The target is the cell division protein ZapA from Membranihabitans.

Target sequence: MSDRDTKSLKVVIGGVNIPVKVHESEADQIHDISAKINTTLKDIQIRYPDKKLEEALAMTVLSLMVQKETETQVFPGEDELMDSFDQVDDLLDKLLQ

Starting minibinder: SVEEADRELAKEIVEIAKKHESEIQRILLIAYAMVSYPSKLEGHPGLSKKEQERRYNALFEEVEKELN

Predicted starting complex, target first:
């Protein structure tokens, strides 16, 4: 099916609105996903109150990846994800020179 | 133009996110980009808080368009 089966949603992550596009069948999962992200992020912010939001979010990614590995499943694409975070940093630094 | 730069930034952010099949990974990448942008703008001389908010909102709209 084409894009007409997808929905544009706004998800709140760390108090910030994030635009996402998901299939209609996944809309309920998005709320569960955002809740897990925000719960992990809040715990990190309590433990490390001096971290900027973007740093705490990067730490949230690492925490979720560690949780995945304890399930005895391989977490494919971990190196690619870290490369993508570096690409975003480089992109933003370049455009704000 | 500033609008053209924001449009190109949004395209690149979405292209990076789309490389990943996991929804949680895509959401985290977009969230990281959207959160990092205001933080980097705060360090930019000459931008008021009001202009920083305007730039964030403009980027939000362009990312939303690229996702559609």
């Amino acid at each position: 099916m084409s894009d007409r089966d997808t929905k544009s949603l706004k998800v709140v992550i760390g108090g910030v609105n994030i635009p996402v596009k998901v299939h209609e069948s996944e809309a309920d999962q998005i709320h569960d996903i955002s809740a897990k992200i925000n719960t992990t992020l809040k715990d990190i912010q309590i433990r490390y109150p001096d971290k900027k939001l973007e740093e705490a979010l990067a730490m949230t990614v690492l925490s979720l990846m560690v949780q995945k590995e304890t399930e005895t499943q391989v977490f494919p694409g971990e190196d690619e994800l870290m490369d993508s975070f570096d690409q975003v940093d480089d992109l933003l630094d370049k455009l704000l020179q | 133009s500033v609008e053209e730069a924001d449009r190109e930034l949004a395209k690149e952010i979405v292209e990076i996110a789309k490389k990943h099949e996991s929804e949680i990974q895509r959401i985290l990448l977009i969230a990281y980009a959207m959160v990092s942008y205001p933080s980097k703008l705060e360090g930019h001389p000459g931008l008021s808080k009001k202009e920083q908010e305007r730039r964030y909102n403009a980027l939000f709209e362009e990312v939303e368009k690229e996702l559609n």

All structures and binding effects described here are computed predictions, and none were measured.

## Round 1: position 36

The first change, p.Ser36Tyr, left predicted affinity about the same. Ser36, in the binder's second helix, only grazed target Glu54 and Leu92, while tyrosine lay against both and reached Asp89. The ring fitted without evident benefit, so the starting design remained the parent, the best design so far.

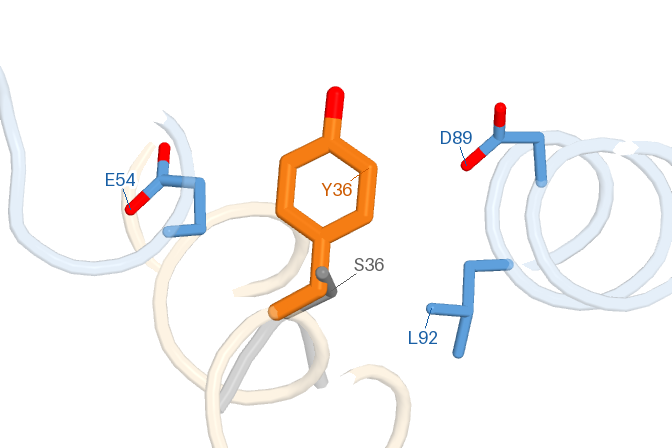
The p.Ser36Tyr change near target Glu54, Asp89 and Leu92, with the old side chain gray, the new one orange and target residues blue. These views use one predicted model apiece and draw its polar contacts as dashes; the discussion ignores those that don't recur across predictions.

## Round 2: position 23

With p.Glu23Tyr, predicted binding was essentially unchanged. Glu23, early in the binder's second helix, touched target Val22 and the like-charged Glu26. Tyrosine removed that charge pairing, hydrogen-bonded to Glu26 and reached target Ile30. These attractive contacts brought no clear gain, and the parent stayed.

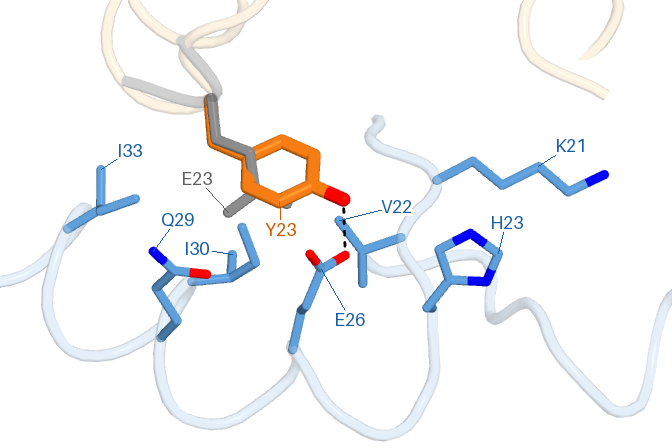
The p.Glu23Tyr change beside target Val22, Glu26 and Ile30.

## Round 3: position 30

Predicted affinity held steady after p.Ile30Val. Both side chains rested on Ile18 in a target strand, suggesting that isoleucine's extra methyl group was dispensable. The change was not kept.

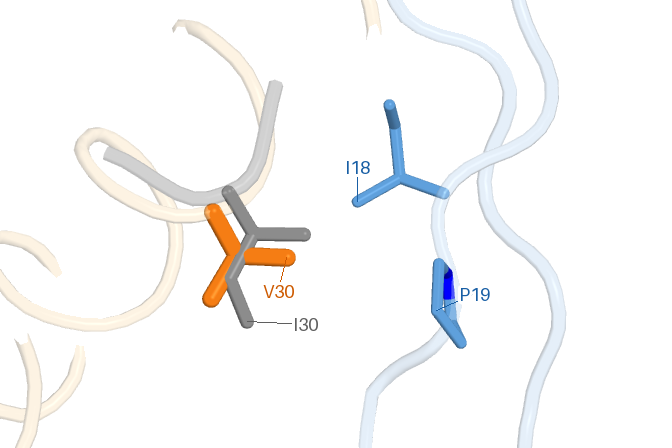
The p.Ile30Val change next to target Ile18 and Pro19.

## Round 4: positions 25 and 37

The pair p.Gln25Phe/p.Tyr37Phe made no real difference to the modelled interaction. Binder Gln25 had touched target Leu81, and phenylalanine extended to the loop at Phe75 and Gly77. Binder Phe37 retained the tyrosine's contact with target Leu92 and added Leu95. The extra hydrophobic contact gave no net advantage, so neither change was retained.

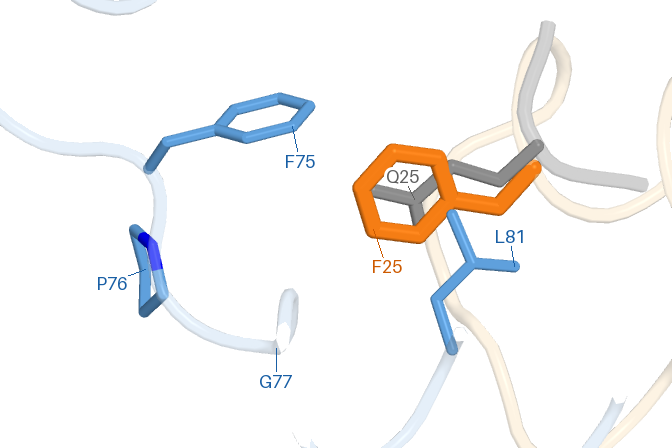
The p.Gln25Phe change with target Phe75, Pro76, Gly77 and Leu81.

## Round 5: positions 29 and 63

Predicted binding was weaker with p.Leu29Arg/p.Val63Leu. In the parent, binder Leu29 sat against the target helix carrying Leu81, Ser84 and Phe85, while Val63, in the binder's third helix, touched target Pro19. The variant could not be placed reliably on the target, so its contacts are unknown. Charged arginine on a largely hydrophobic patch is a plausible cause, but the changes were not tested separately. Both were dropped.

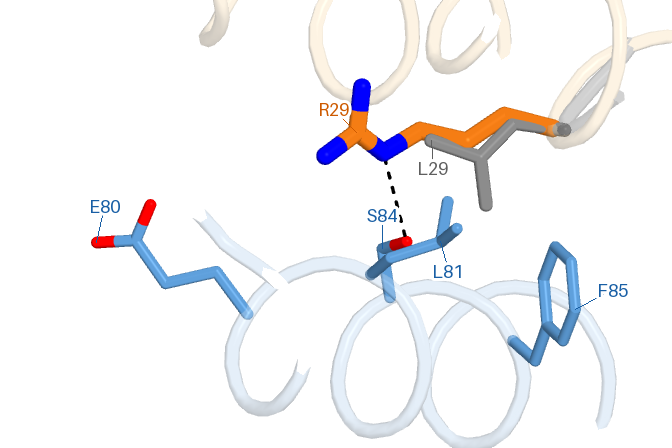
The p.Leu29Arg change near target Leu81, Ser84 and Phe85.

## Round 6: position 56

After p.Tyr56Ser, predicted affinity was much as before. Tyr56, in the binder's third helix, had leaned on target Val16 and hydrogen-bonded to the backbone of Asn17. Serine made no lasting contact with the target, suggesting that those interactions contributed little. The parent was kept.

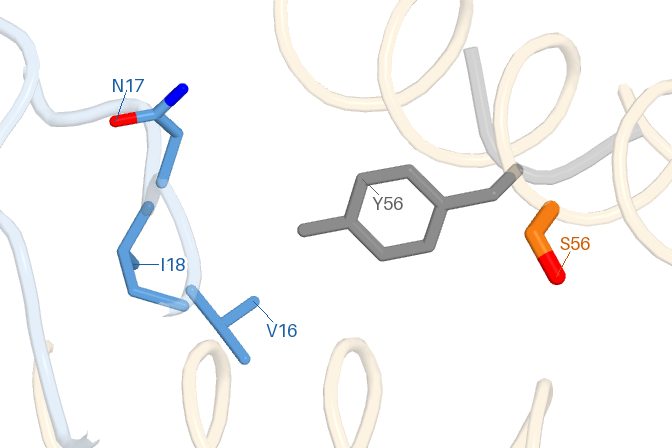
The p.Tyr56Ser change beside target Val16, Asn17 and Ile18.

## Round 7: position 35

The modelled interaction got much stronger with p.Val35Met. Valine, in the binder's second helix, touched target Val16, Leu53 and Glu54. Methionine kept these and also reached Ile13 and Leu57. Its long, flexible, nonpolar side chain probably filled the space between the target's strands and helix more completely.

Elsewhere, binder Gln25 gained a hydrogen bond to the backbone of target Pro76. This design became the parent.

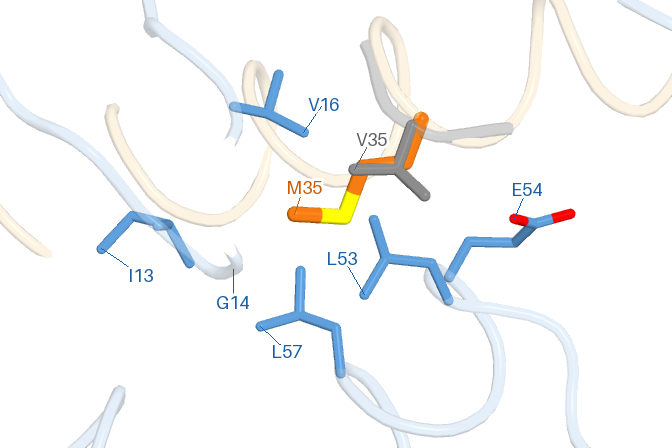
The p.Val35Met change among target Ile13, Val16, Leu53, Glu54 and Leu57.

## Round 8: position 36

On the new parent, p.Ser36Val lowered predicted affinity. Serine had rested against target Glu54, whereas valine only brushed Leu53 and Leu92. Size alone is an unlikely cause, since tyrosine was tolerated earlier. Valine may have suffered from lacking a hydroxyl near acidic residues, or from branching close to the backbone, which helices disfavor. Serine stayed.

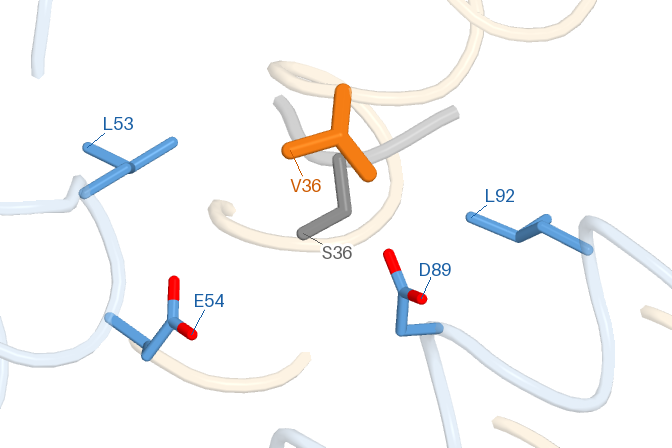
The p.Ser36Val change near target Leu53, Glu54, Asp89 and Leu92.

## Round 9: positions 60 and 63

Combining p.Phe60Val/p.Val63Thr weakened the modelled interaction. From the binder's third helix, Phe60 had covered target Asn17 and Pro19, and Val63 had also touched Pro19. Neither replacement held a consistent contact. Uncovering this stretch of strand may explain the loss, though the blame cannot be divided between the changes. The pair was discarded.

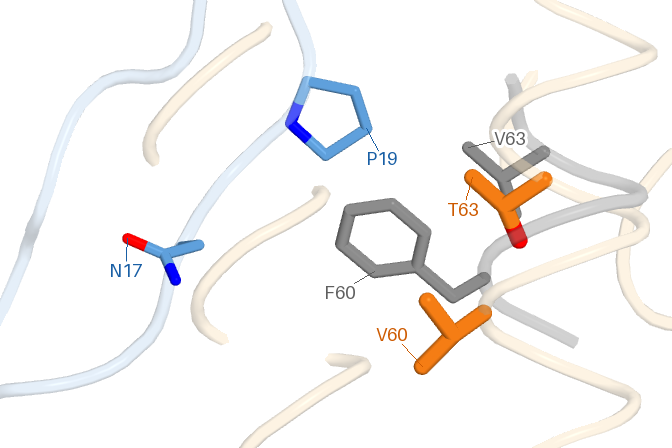
The p.Phe60Val/p.Val63Thr changes opposite target Asn17 and Pro19.

## Round 10: position 9

Predicted affinity was higher with p.Leu9Ala. Leu9, in the binder's first helix, had lain against target Leu91 and Leu92, while alanine touched Leu95. Binder Ile13 now met target Leu91, and binder Tyr37 reached target Leu96. The smaller side chain may have let the binder settle more comfortably along the target's last helix. The change was carried forward.

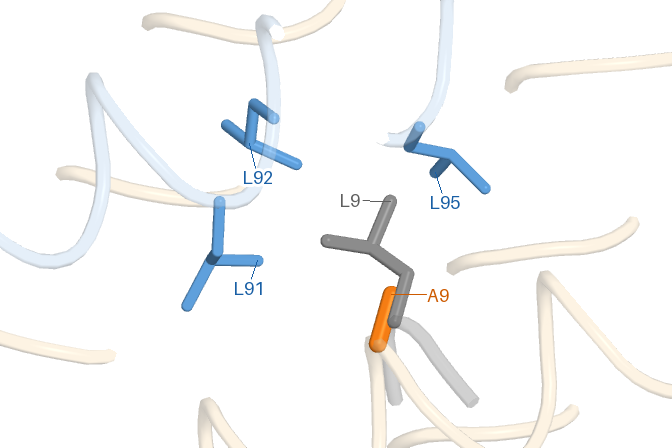
The p.Leu9Ala change beside target Leu91, Leu92 and Leu95.

## Round 11: position 25

Introducing p.Gln25Glu made predicted binding much weaker. Glutamate still touched target Leu81 and added Phe75, but lost glutamine's hydrogen bond to the Pro76 backbone. A carboxylate cannot donate to a backbone carbonyl, and this one sat near the target's acidic Glu78. The negative charge was probably costly, given that neutral phenylalanine had been tolerated in round 4 without that bond. Glutamine stayed.

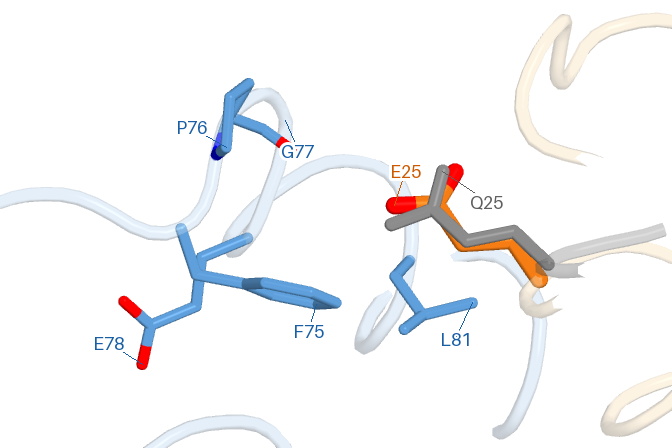
The p.Gln25Glu change near target Phe75, Pro76, Glu78 and Leu81.

## Round 12: position 32

Predicted affinity was far lower after p.Tyr32Phe. Tyr32, midway along the binder's second helix, nestled among target Glu54, Leu57, Phe85, Val88 and Asp89, and hydrogen-bonded to Asp89. Phenylalanine preserved the packing and added Leu53, but had no hydroxyl to make the bond.

Farther away, binder Ile24 lost touch with target Ile33 and Ile37. The hydroxyl may therefore have helped position the helix as well as giving Asp89 a polar partner. Tyrosine was retained.

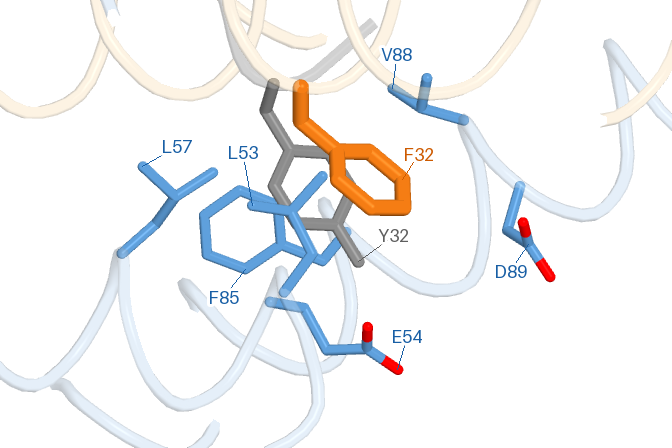
The p.Tyr32Phe change among target Glu54, Leu57, Phe85, Val88 and Asp89.

## Round 13: position 27

With p.Ile27Leu, the modelled interaction got much weaker. Isoleucine, in the binder's second helix, reached both Val20 on a target strand and Ile30 on a target helix. Leucine touched Ile18 instead. The side chains have the same size and similar hydrophobicity but branch at different carbons, so shape was the likely problem. The parent stood.

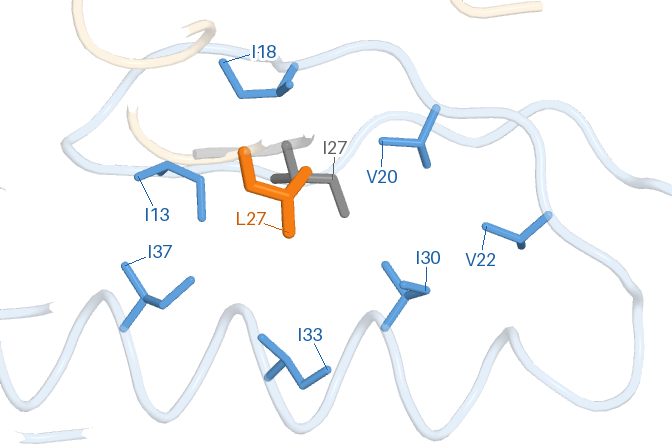
The p.Ile27Leu change with target Ile18, Val20 and Ile30.

## Round 14: position 25

The change p.Gln25Asn gave weaker predicted binding. Asparagine kept the contact with target Leu81 but not the hydrogen bond to Pro76. It offers the same amide on a shorter side chain, which probably left it unable to reach the target's loop, something both glutamine and phenylalanine had managed. It was not adopted.

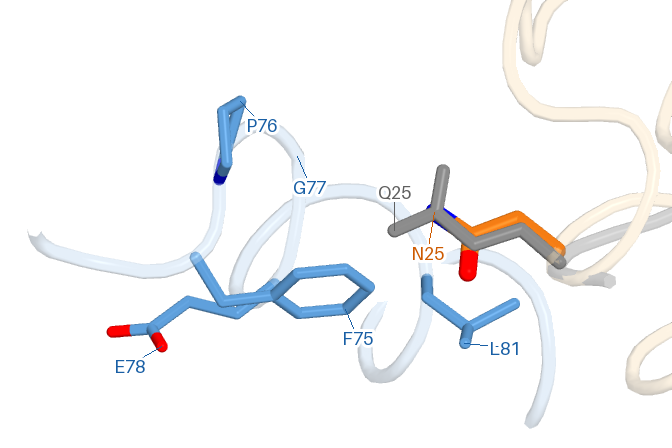
The p.Gln25Asn change near target Phe75, Pro76 and Leu81.

## Round 15: positions 23 and 34

Together, p.Glu23Asp/p.Met34Lys raised predicted affinity. Binder Asp23 remained against target Val22 and near the like-charged Glu26, but lacked the hydrogen bond that glutamate made to the target's His23 backbone in the parent. Binder Met34 had only skimmed target Val16, Ile18 and Pro19, whereas lysine lay along Val16 and hydrogen-bonded to the Asn17 backbone.

Lysine's hydrocarbon stem and amino tip plausibly suit a strand edge, although neither change was tested alone. Both entered the new parent.

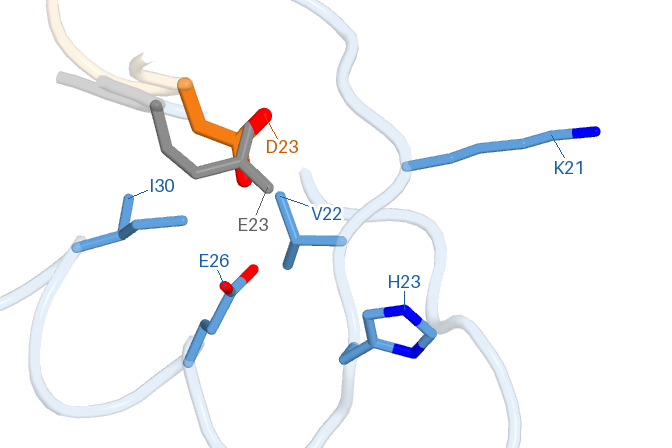
The p.Glu23Asp change beside target Val22, His23 and Glu26.

## Round 16: position 6

Predicted binding was far weaker with p.Asp6Glu. Asp6, near the start of the binder's first helix, made only glancing contact with target Leu95, and the longer glutamate rested against it. Binder Ile24 and Leu28 lost their respective contacts with target Ile37 and Leu81, but the contacts do not readily explain so large an effect. Aspartate stayed.

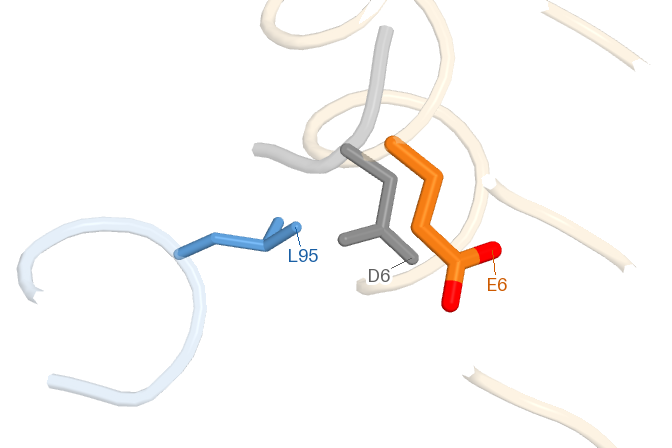
The p.Asp6Glu change next to target Leu95.

## Round 17: positions 25 and 32

The pair p.Gln25His/p.Tyr32Leu left predicted affinity much lower. In this parent, binder Gln25 touched target Phe75 and Leu81 without bonding to Pro76. Histidine made that backbone hydrogen bond and touched Gly77 and Leu81. Binder Leu32 kept most of the tyrosine's neighbors but lost target Asp89 entirely. The result fits the cost of removing the hydroxyl in round 12, although histidine may have contributed. Neither change was kept.

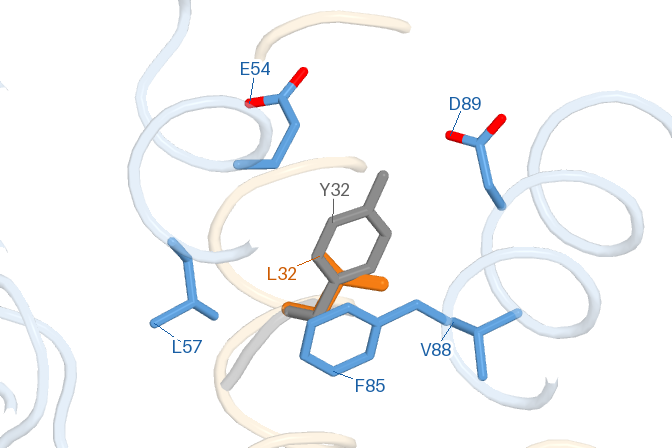
The p.Tyr32Leu change among target Glu54, Leu57, Phe85, Val88 and Asp89.

## Round 18: position 64

The modelled interaction was about as strong after p.Glu64Asp. Both acidic side chains, near the end of the binder's third helix, touched target Pro19, so the length difference seemed unimportant. The parent was retained.

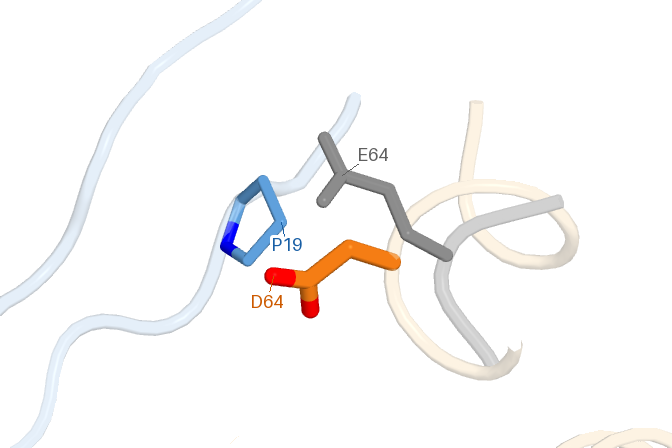
The p.Glu64Asp change beside target Pro19.

## The final design

The best design overall came from round 15 and carried p.Leu9Ala/p.Glu23Asp/p.Met34Lys/p.Val35Met. Its predicted binding was much stronger than that of the starting design, and its interface was modelled with confidence.

Final sequence: SVEEADREAAKEIVEIAKKHESDIQRILLIAYAKMSYPSKLEGHPGLSKKEQERRYNALFEEVEKELN

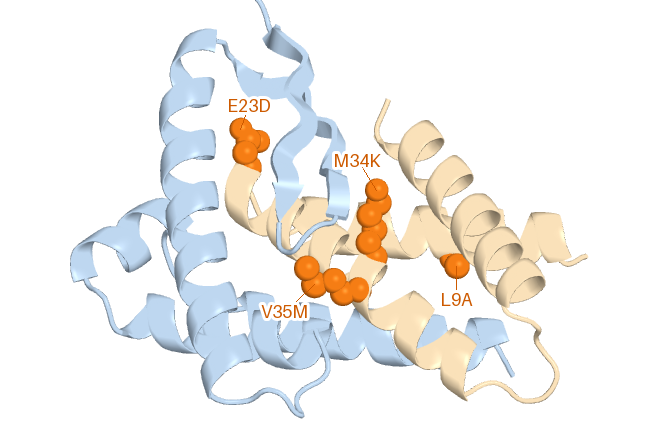
The final complex, with the target pale blue, the binder pale orange and side chains that differ from the start shown as orange spheres.

The predictions favor a binder whose second helix carries the interface with well-fitted hydrophobic side chains. Position 35 prefers methionine's reach toward target Ile13 and Leu57, and position 27 prefers isoleucine to leucine against the target's strands. Position 32 favors tyrosine, with its ring against target Leu57, Phe85 and Val88 and its hydroxyl bonded to Asp89. Leucine at 29, facing target Leu81 and Phe85, also looks worth preserving, though it was changed only in a pair.

Around that core, the models favor a small residue at binder position 9, aspartate at 6, serine at 36, and a neutral side chain at 25 long enough to reach the target's loop, such as glutamine. Lys34 and Asp23 are supported as a pair. Positions 30, 56 and 64 tolerated smaller residues.

The predictions argue against losing the hydroxyl at binder position 32, placing glutamate or asparagine at 25, using valine at 36, lengthening Asp6 to glutamate, or changing 60 and 63 together in a way that uncovers target Pro19.